A tyrosine on a strand of the target, an NHL repeat-containing protein from Bdelloidea, offers a binder both a ring to lean on and a hydroxyl to hydrogen-bond with.

Target sequence: MDENGSLYGVDNGKDEVRRYRRGESQGTVIAGGNGSGNRLDQLSYPRYVFVDRDHSVYVSDLVNHRVMKWVEGAKQGIVVAGGQGS

Starting minibinder: MNKGKSFDEQLEEILEEMLEKYGDELSDDGIEFIEIWKLDYMEYSEESEEEVKKFRKNLESLIKNMLKN

In silico complex, binder last:
């Protein structure tokens, strides 16, 4: 839950993260939600989420072996850890 | 590379090093996230010296992104 009382839910079956604001009956997709895959706008079996003070969402994108950061309002994420071979 | 340490022990030491360096600036939730991510890394990565180096690089990158905000 963030400082405004919003809840964040990870749905690894739909490969998306939703935000539920106070008083809302439905959540808003804020990360993923474009099918399962490894594109920057996709997630594959997201497992855990952390929300920072600027409301950016860090998602452990498990099958893709990466952590994604979704800045509030962004249409795609940024890889901040993993996702690369060496 | 330390010959007498397991893959898991090496990742634990890296995480402890990063928490010593950055932990005062990270929130409890942020620390929990990186601890969970380490456990996932242990489960899914190959146990090699190369993967230990990648973990260090990737963990530091993640923490620096968390601290930018």
């Amino acid at each position: 839950m963030d400082e405004n009382g919003s809840l964040y839910g990870v749905d690894n079956g739909k490969d998306e993260v939703r935000r539920y604001r106070r008083g809302e009956s439905q959540g808003t997709v804020i990360a993923g939600g474009n099918g399962s895959g490894n594109r920057l706008d996709q997630l594959s079996y997201p497992r855990y989420v952390f929300v920072d003070r600027d409301h950016s969402v860090y998602v452990s994108d498990l099958v893709n072996h990466r952590v994604m950061k979704w800045v509030e309002g962004a249409k795609q994420g940024i890889v901040v850890a993993g996702g690369q071979g060496s | 590379m330390n010959k007498g340490k397991s893959f898991d022990e090496q990742l634990e030491e890296i995480l402890e090093e990063m928490l010593e360096k950055y932990g005062d600036e990270l929130s409890d939730d942020g620390i929990e996230f990186i601890e969970i991510w380490k456990l996932d890394y242990m489960e899914y990565s190959e146990e090699s010296e190369e993967e230990v180096k990648k973990f260090r690089k990737n963990l530091e990158s993640l923490i620096k992104n968390m601290l930018k905000n």

That residue, Tyr58, belongs to a largely hydrophobic surface with Tyr48, Phe50 and Val67, facing the binder's second and third helices. All structures and binding outcomes here are computed, not measured. Each variant is made from the best design so far and compared with it.

Are D40Q and N58L favourable or unfavourable for binding?

Prediction: Unfavourable. Binder Asp40 forms a salt bridge with target Arg47, and binder Asn58 hydrogen-bonds to the target's Gly82 backbone. The variant cannot be placed reliably, so losing the charge or the polar amide is only a possible cause.

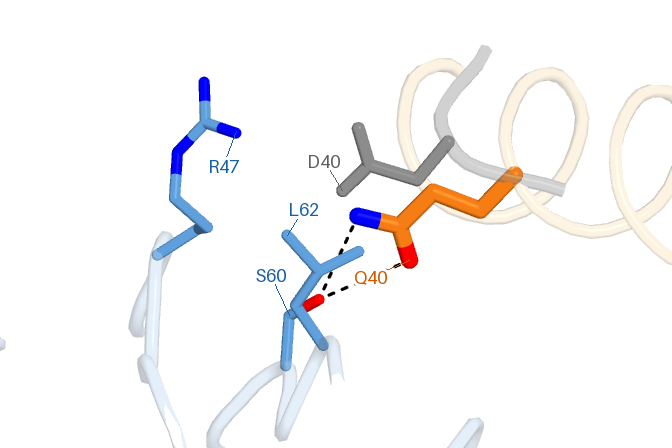
D40Q, with the old side chain gray, the new one orange, and target Arg47, Ser60 and Leu62 blue. Each close-up shows one of several predicted models, with close polar atoms joined by dashes; only those that persist from model to model count as bonds in the text.

What consequence do E32I, L62V and N65M have for binding?

Prediction: Binding becomes much weaker. Originally, binder Glu32 hydrogen-bonds to target Tyr48, while binder Leu62 and Asn65 both meet target Tyr58. No dependable complex emerges, and the edits cannot be judged separately.

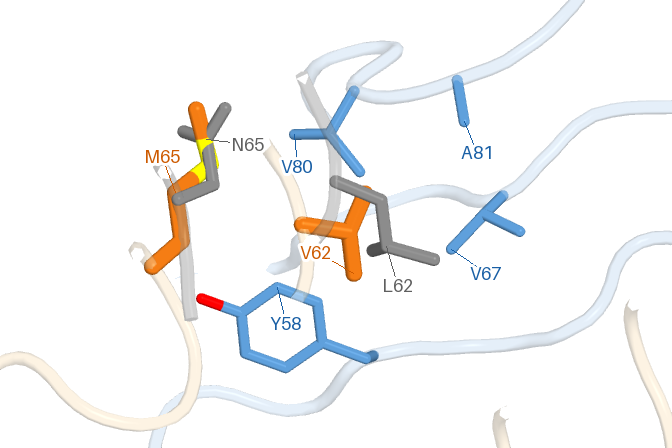
L62V and N65M beside target Tyr58, Val67 and Val80.

How is the binding outcome of N58E and L62K characterised?

Prediction: Greatly impaired binding, with an uncertain arrangement. Binder Leu62 rests on target Tyr58 and Val67, and binder Asn58 on target Ala81. Burying charges on this mostly nonpolar patch is probably costly.

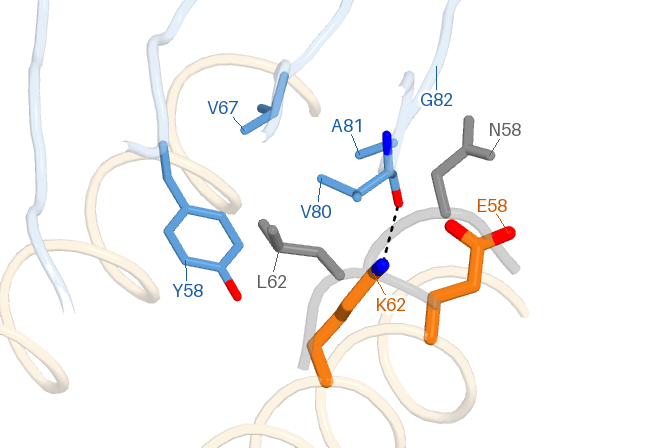
L62K and N58E beside target Tyr58, Val67 and Ala81.

Are D29E, F33R and M66I favourable or unfavourable?

Prediction: Strongly unfavourable. Binder Asp29 and Met66 touch target Phe50, while binder Phe33 nestles among target Tyr48 to Phe50, Tyr58 to Ser60, and Val67. Replacing that central ring with a charge is the likeliest cause, though no trustworthy structure confirms it.

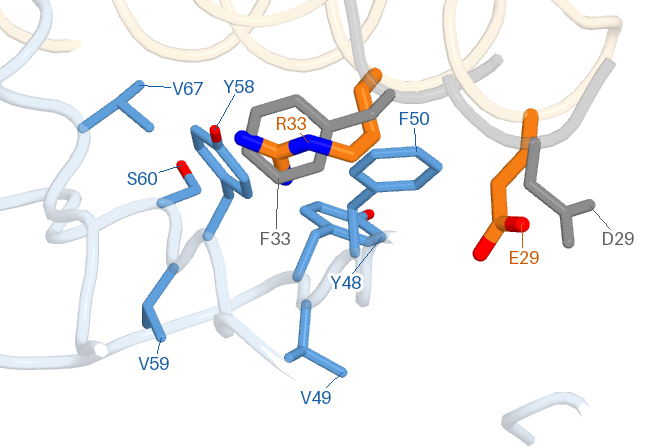
F33R and D29E with target Tyr48, Phe50, Tyr58 and Val67.

What do G30A and L62I do to binding?

Prediction: Binding becomes stronger. Binder Ala30 sets a methyl against target Phe50, which glycine only grazed. Binder Ile62 keeps target Val67 and trades Tyr58 for Ala81, which binder Trp37 releases. Both edits may improve the nonpolar fit, and both are carried forward.

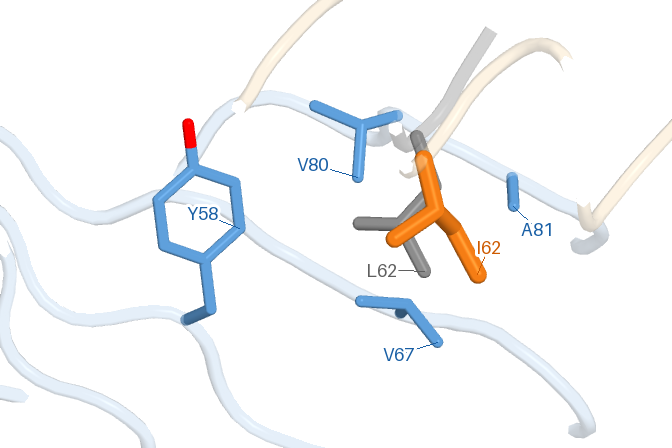
L62I among target Tyr58, Val67, Val80 and Ala81.

What binding outcome follows I36A and N65D?

Prediction: Improved binding. Binder Asp65 adds a salt bridge to target Lys69 and further hydrogen bonding to Tyr58, plausibly driving the gain. The binder's smaller Ala36 still reaches target Tyr48, although binder Glu32 lets go of it. Both edits are kept.

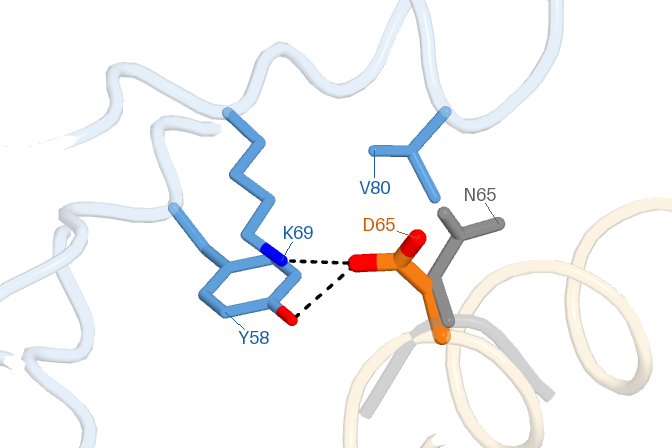
N65D with target Tyr58, Lys69 and Val80.

Are K54S and I62L favourable or unfavourable?

Prediction: Unfavourable. Binder position 54 makes no lasting contact either way. Binder Leu62 returns to target Tyr58 and leaves Val80 and Ala81, suggesting that isoleucine's branching suits this patch better.

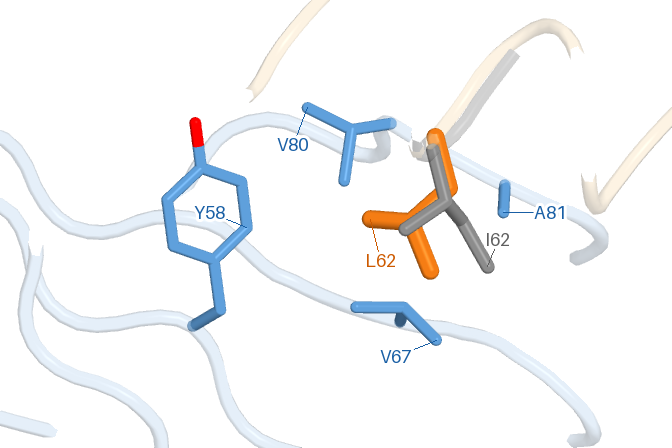
I62L among target Tyr58, Val67, Val80 and Ala81.

What consequence do E32R, N58L and M66I have?

Prediction: Essentially none, so they are not kept. Binder Arg32 stays free of the target, while Leu58 and Ile66 preserve contacts with target Ala81 and with Phe50 and Tyr58, respectively. Polar contacts gained elsewhere, at target Arg47 and Ser60, bring no net benefit.

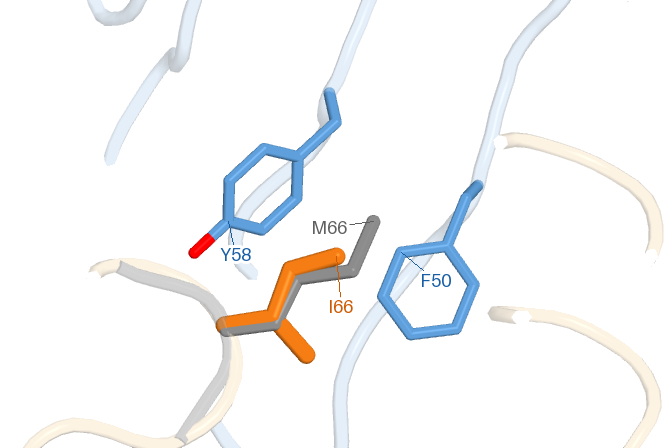
M66I beside target Phe50 and Tyr58.

How does binding fare with D29N and I62Y?

Prediction: Severely impaired binding, without a credible bound structure. Binder Asp29 had touched target Phe50, and binder Ile62 had fitted against target Val67, Val80 and Ala81, where tyrosine may be too bulky.

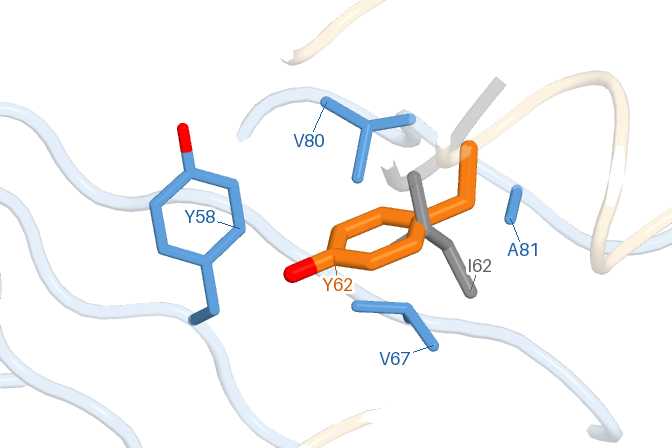
I62Y among target Tyr58, Val67, Val80 and Ala81.

Are K54N and S61F favourable or unfavourable?

Prediction: Strongly unfavourable. Binder position 54 remains out of steady contact. Binder Phe61 lies against target Val80, whose backbone the serine had hydrogen-bonded. A rigid ring may fit poorly here, but the contacts do not explain so large a loss.

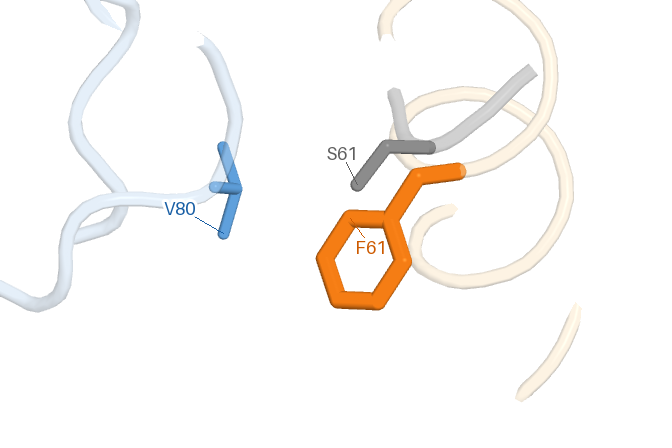
S61F beside target Val80.

What effect do N58L, M66I and N69Q have on binding?

Prediction: Binding becomes stronger, and all three edits are carried forward. Binder Leu58 covers target Ala81, and binder Ile66 meets target Phe50 and Tyr58. The binder's Asp40 gains a hydrogen bond to target Ser60, and its Glu43 pairs with target Arg47 and replaces binder Tyr44 on target Leu62. The same changes appeared in the neutral variant containing E32R, and position 69 has no steady contact before or after, so contacts leave the difference unexplained.

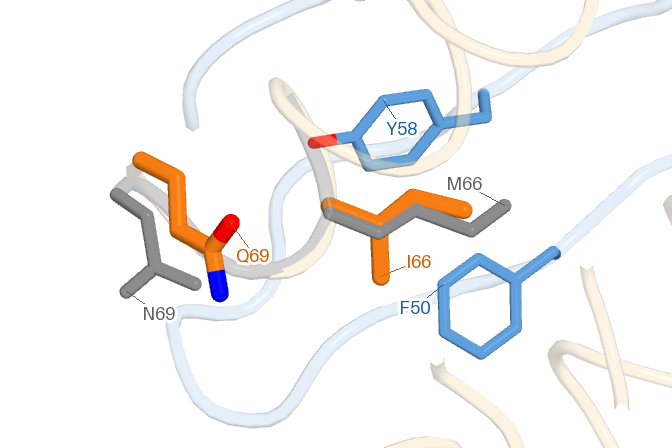
M66I and N69Q with target Phe50 and Tyr58.

What is the binding outcome of D40Y and D65M?

Prediction: Greatly impaired binding. The edits remove the binder's acidic partners for target Arg47 and Lys69, which also hydrogen-bond to target Ser60 and Tyr58. Either loss could matter, and the new arrangement is unresolved.

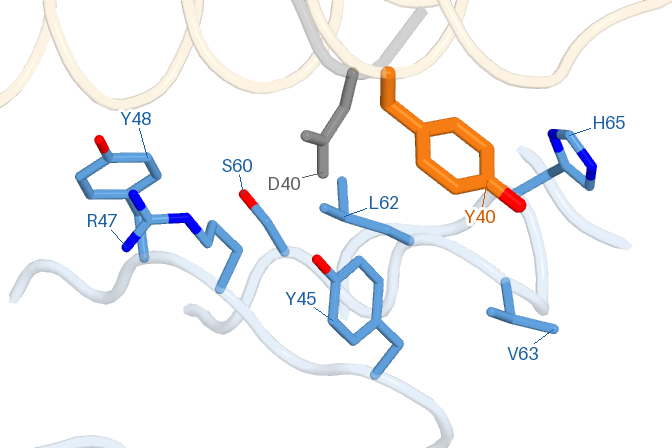
D40Y near target Arg47, Tyr48, Ser60 and Leu62.

Are A30G and Y44M favourable or unfavourable?

Prediction: Unfavourable. Binder Gly30 only brushes target Phe50. Binder Met44 keeps target His65 and adds Leu62, which binder Glu43 leaves. Losing alanine's methyl is a plausible cause, consistent with the earlier gain, though neither variant isolates it.

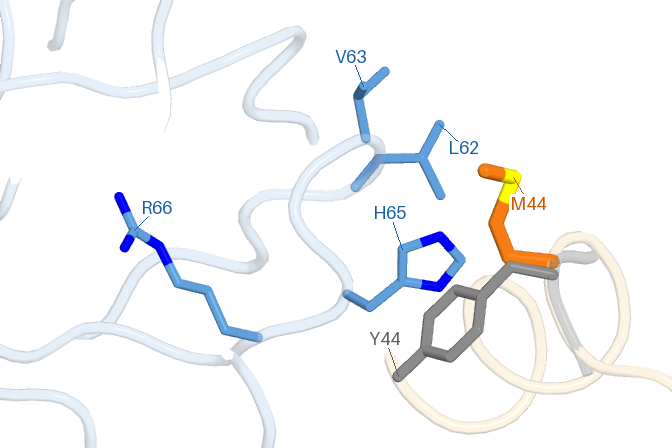
Y44M near target Leu62 and His65.

What do A36L, L39F and I66E do to binding?

Prediction: Binding becomes weaker. Binder Leu36 still meets target Tyr48, and binder position 39 stays marginal. Binder Glu66 retains target Phe50 but exchanges packing against Tyr58 for a backbone hydrogen bond and approaches target Asp52, where like charges probably repel.

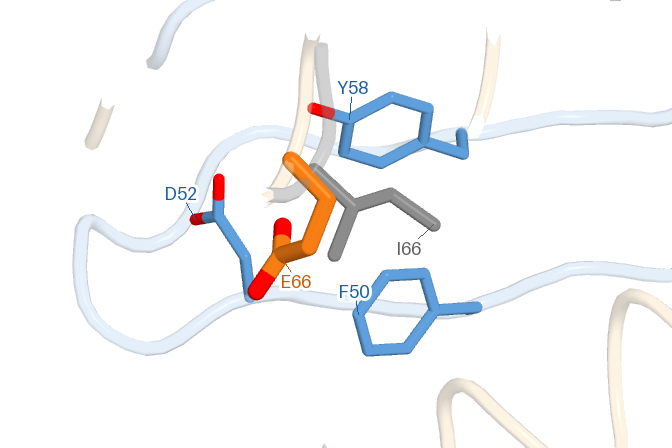
I66E with target Phe50, Asp52 and Tyr58.

How is the outcome of W37I and D65N characterised?

Prediction: Greatly impaired binding. Binder Ile37 scarcely reaches target Val67, on which tryptophan rested. Binder Asn65 still hydrogen-bonds to target Tyr58 but loses the salt bridge to Lys69. Lost bulk and lost charge may both contribute.

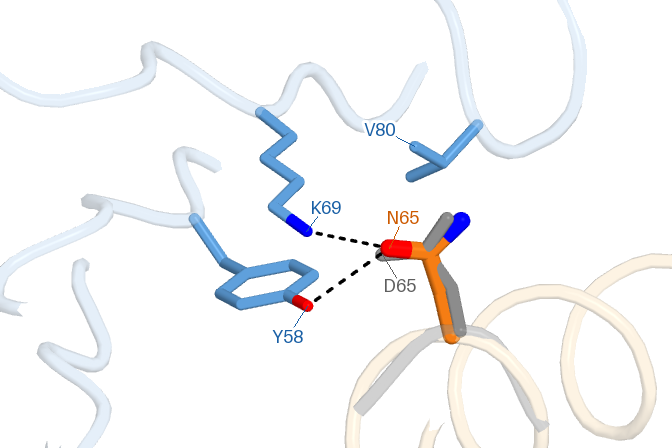
D65N with target Tyr58, Lys69 and Val80.

Are F33Y, A36R and I66A favourable or unfavourable?

Prediction: Strongly unfavourable, with no reliable placement. The edits add a hydroxyl to the binder's enclosed Phe33, put a long charged side chain by target Tyr48, and shrink the cover over target Phe50 and Tyr58. Any of these could spoil the fit.

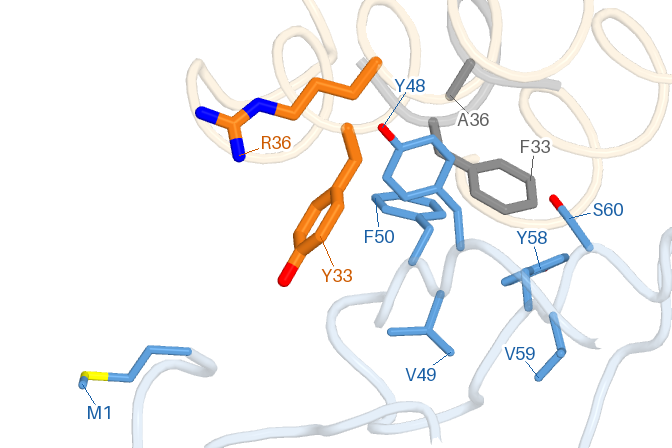
F33Y and A36R near target Tyr48, Phe50 and Tyr58.

What consequence do D29G and S61M have?

Prediction: Binding is about unchanged, and the edits are not kept. Binder Gly29 nearly loses target Phe50, and binder Met61 skims target Val80 and Ala81 without serine's hydrogen bond. That bond appears dispensable, pointing to the ring's shape as the likelier problem with S61F.

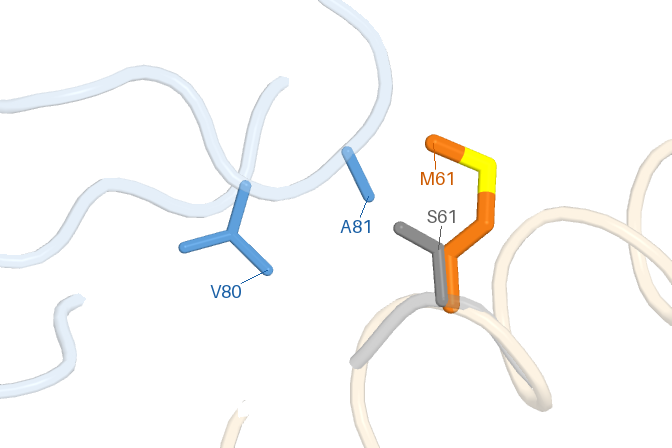
S61M beside target Val80 and Ala81.

The overall best design carries G30A, I36A, N58L, L62I, N65D, M66I and N69Q. It has a confidently modelled interface and is predicted to bind far better than the start.

Final sequence: MNKGKSFDEQLEEILEEMLEKYGDELSDDAIEFIEAWKLDYMEYSEESEEEVKKFRKLLESIIKDILKQ

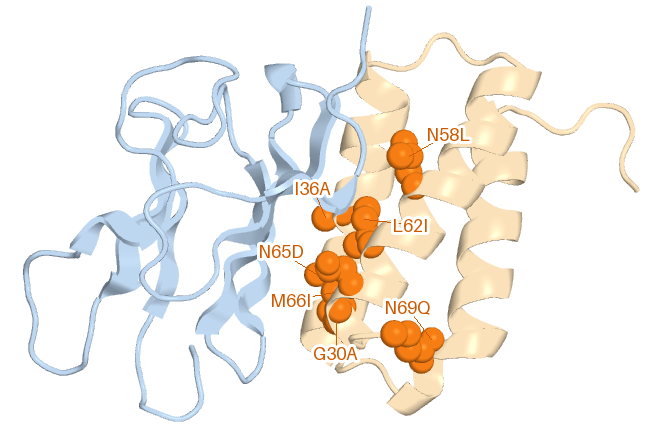
The final complex, with the target pale blue, the binder pale orange and side chains that differ from the start as orange spheres.

The predictions favour a hydrophobic centre flanked by acids. On the binder's second helix, Phe33 sits among the target's aromatic residues, Trp37 reaches target Val67, and alanines at 30 and 36 meet target Phe50 and Tyr48. On the third helix, Leu58, Ile62 and Ile66 cover the target surface from Ala81 across Val67 to Phe50. Binder Asp40 and Glu43 pair with target Arg47, and binder Asp65 with target Lys69.

Because every variant combines edits, individual preferences remain inferences. For the binder, the predictions argue against removing the acids at 40 and 65, adding polarity at 33, shrinking Trp37, placing a charge at 62 or an acid at 66, and introducing aromatic rings at 61 or 62.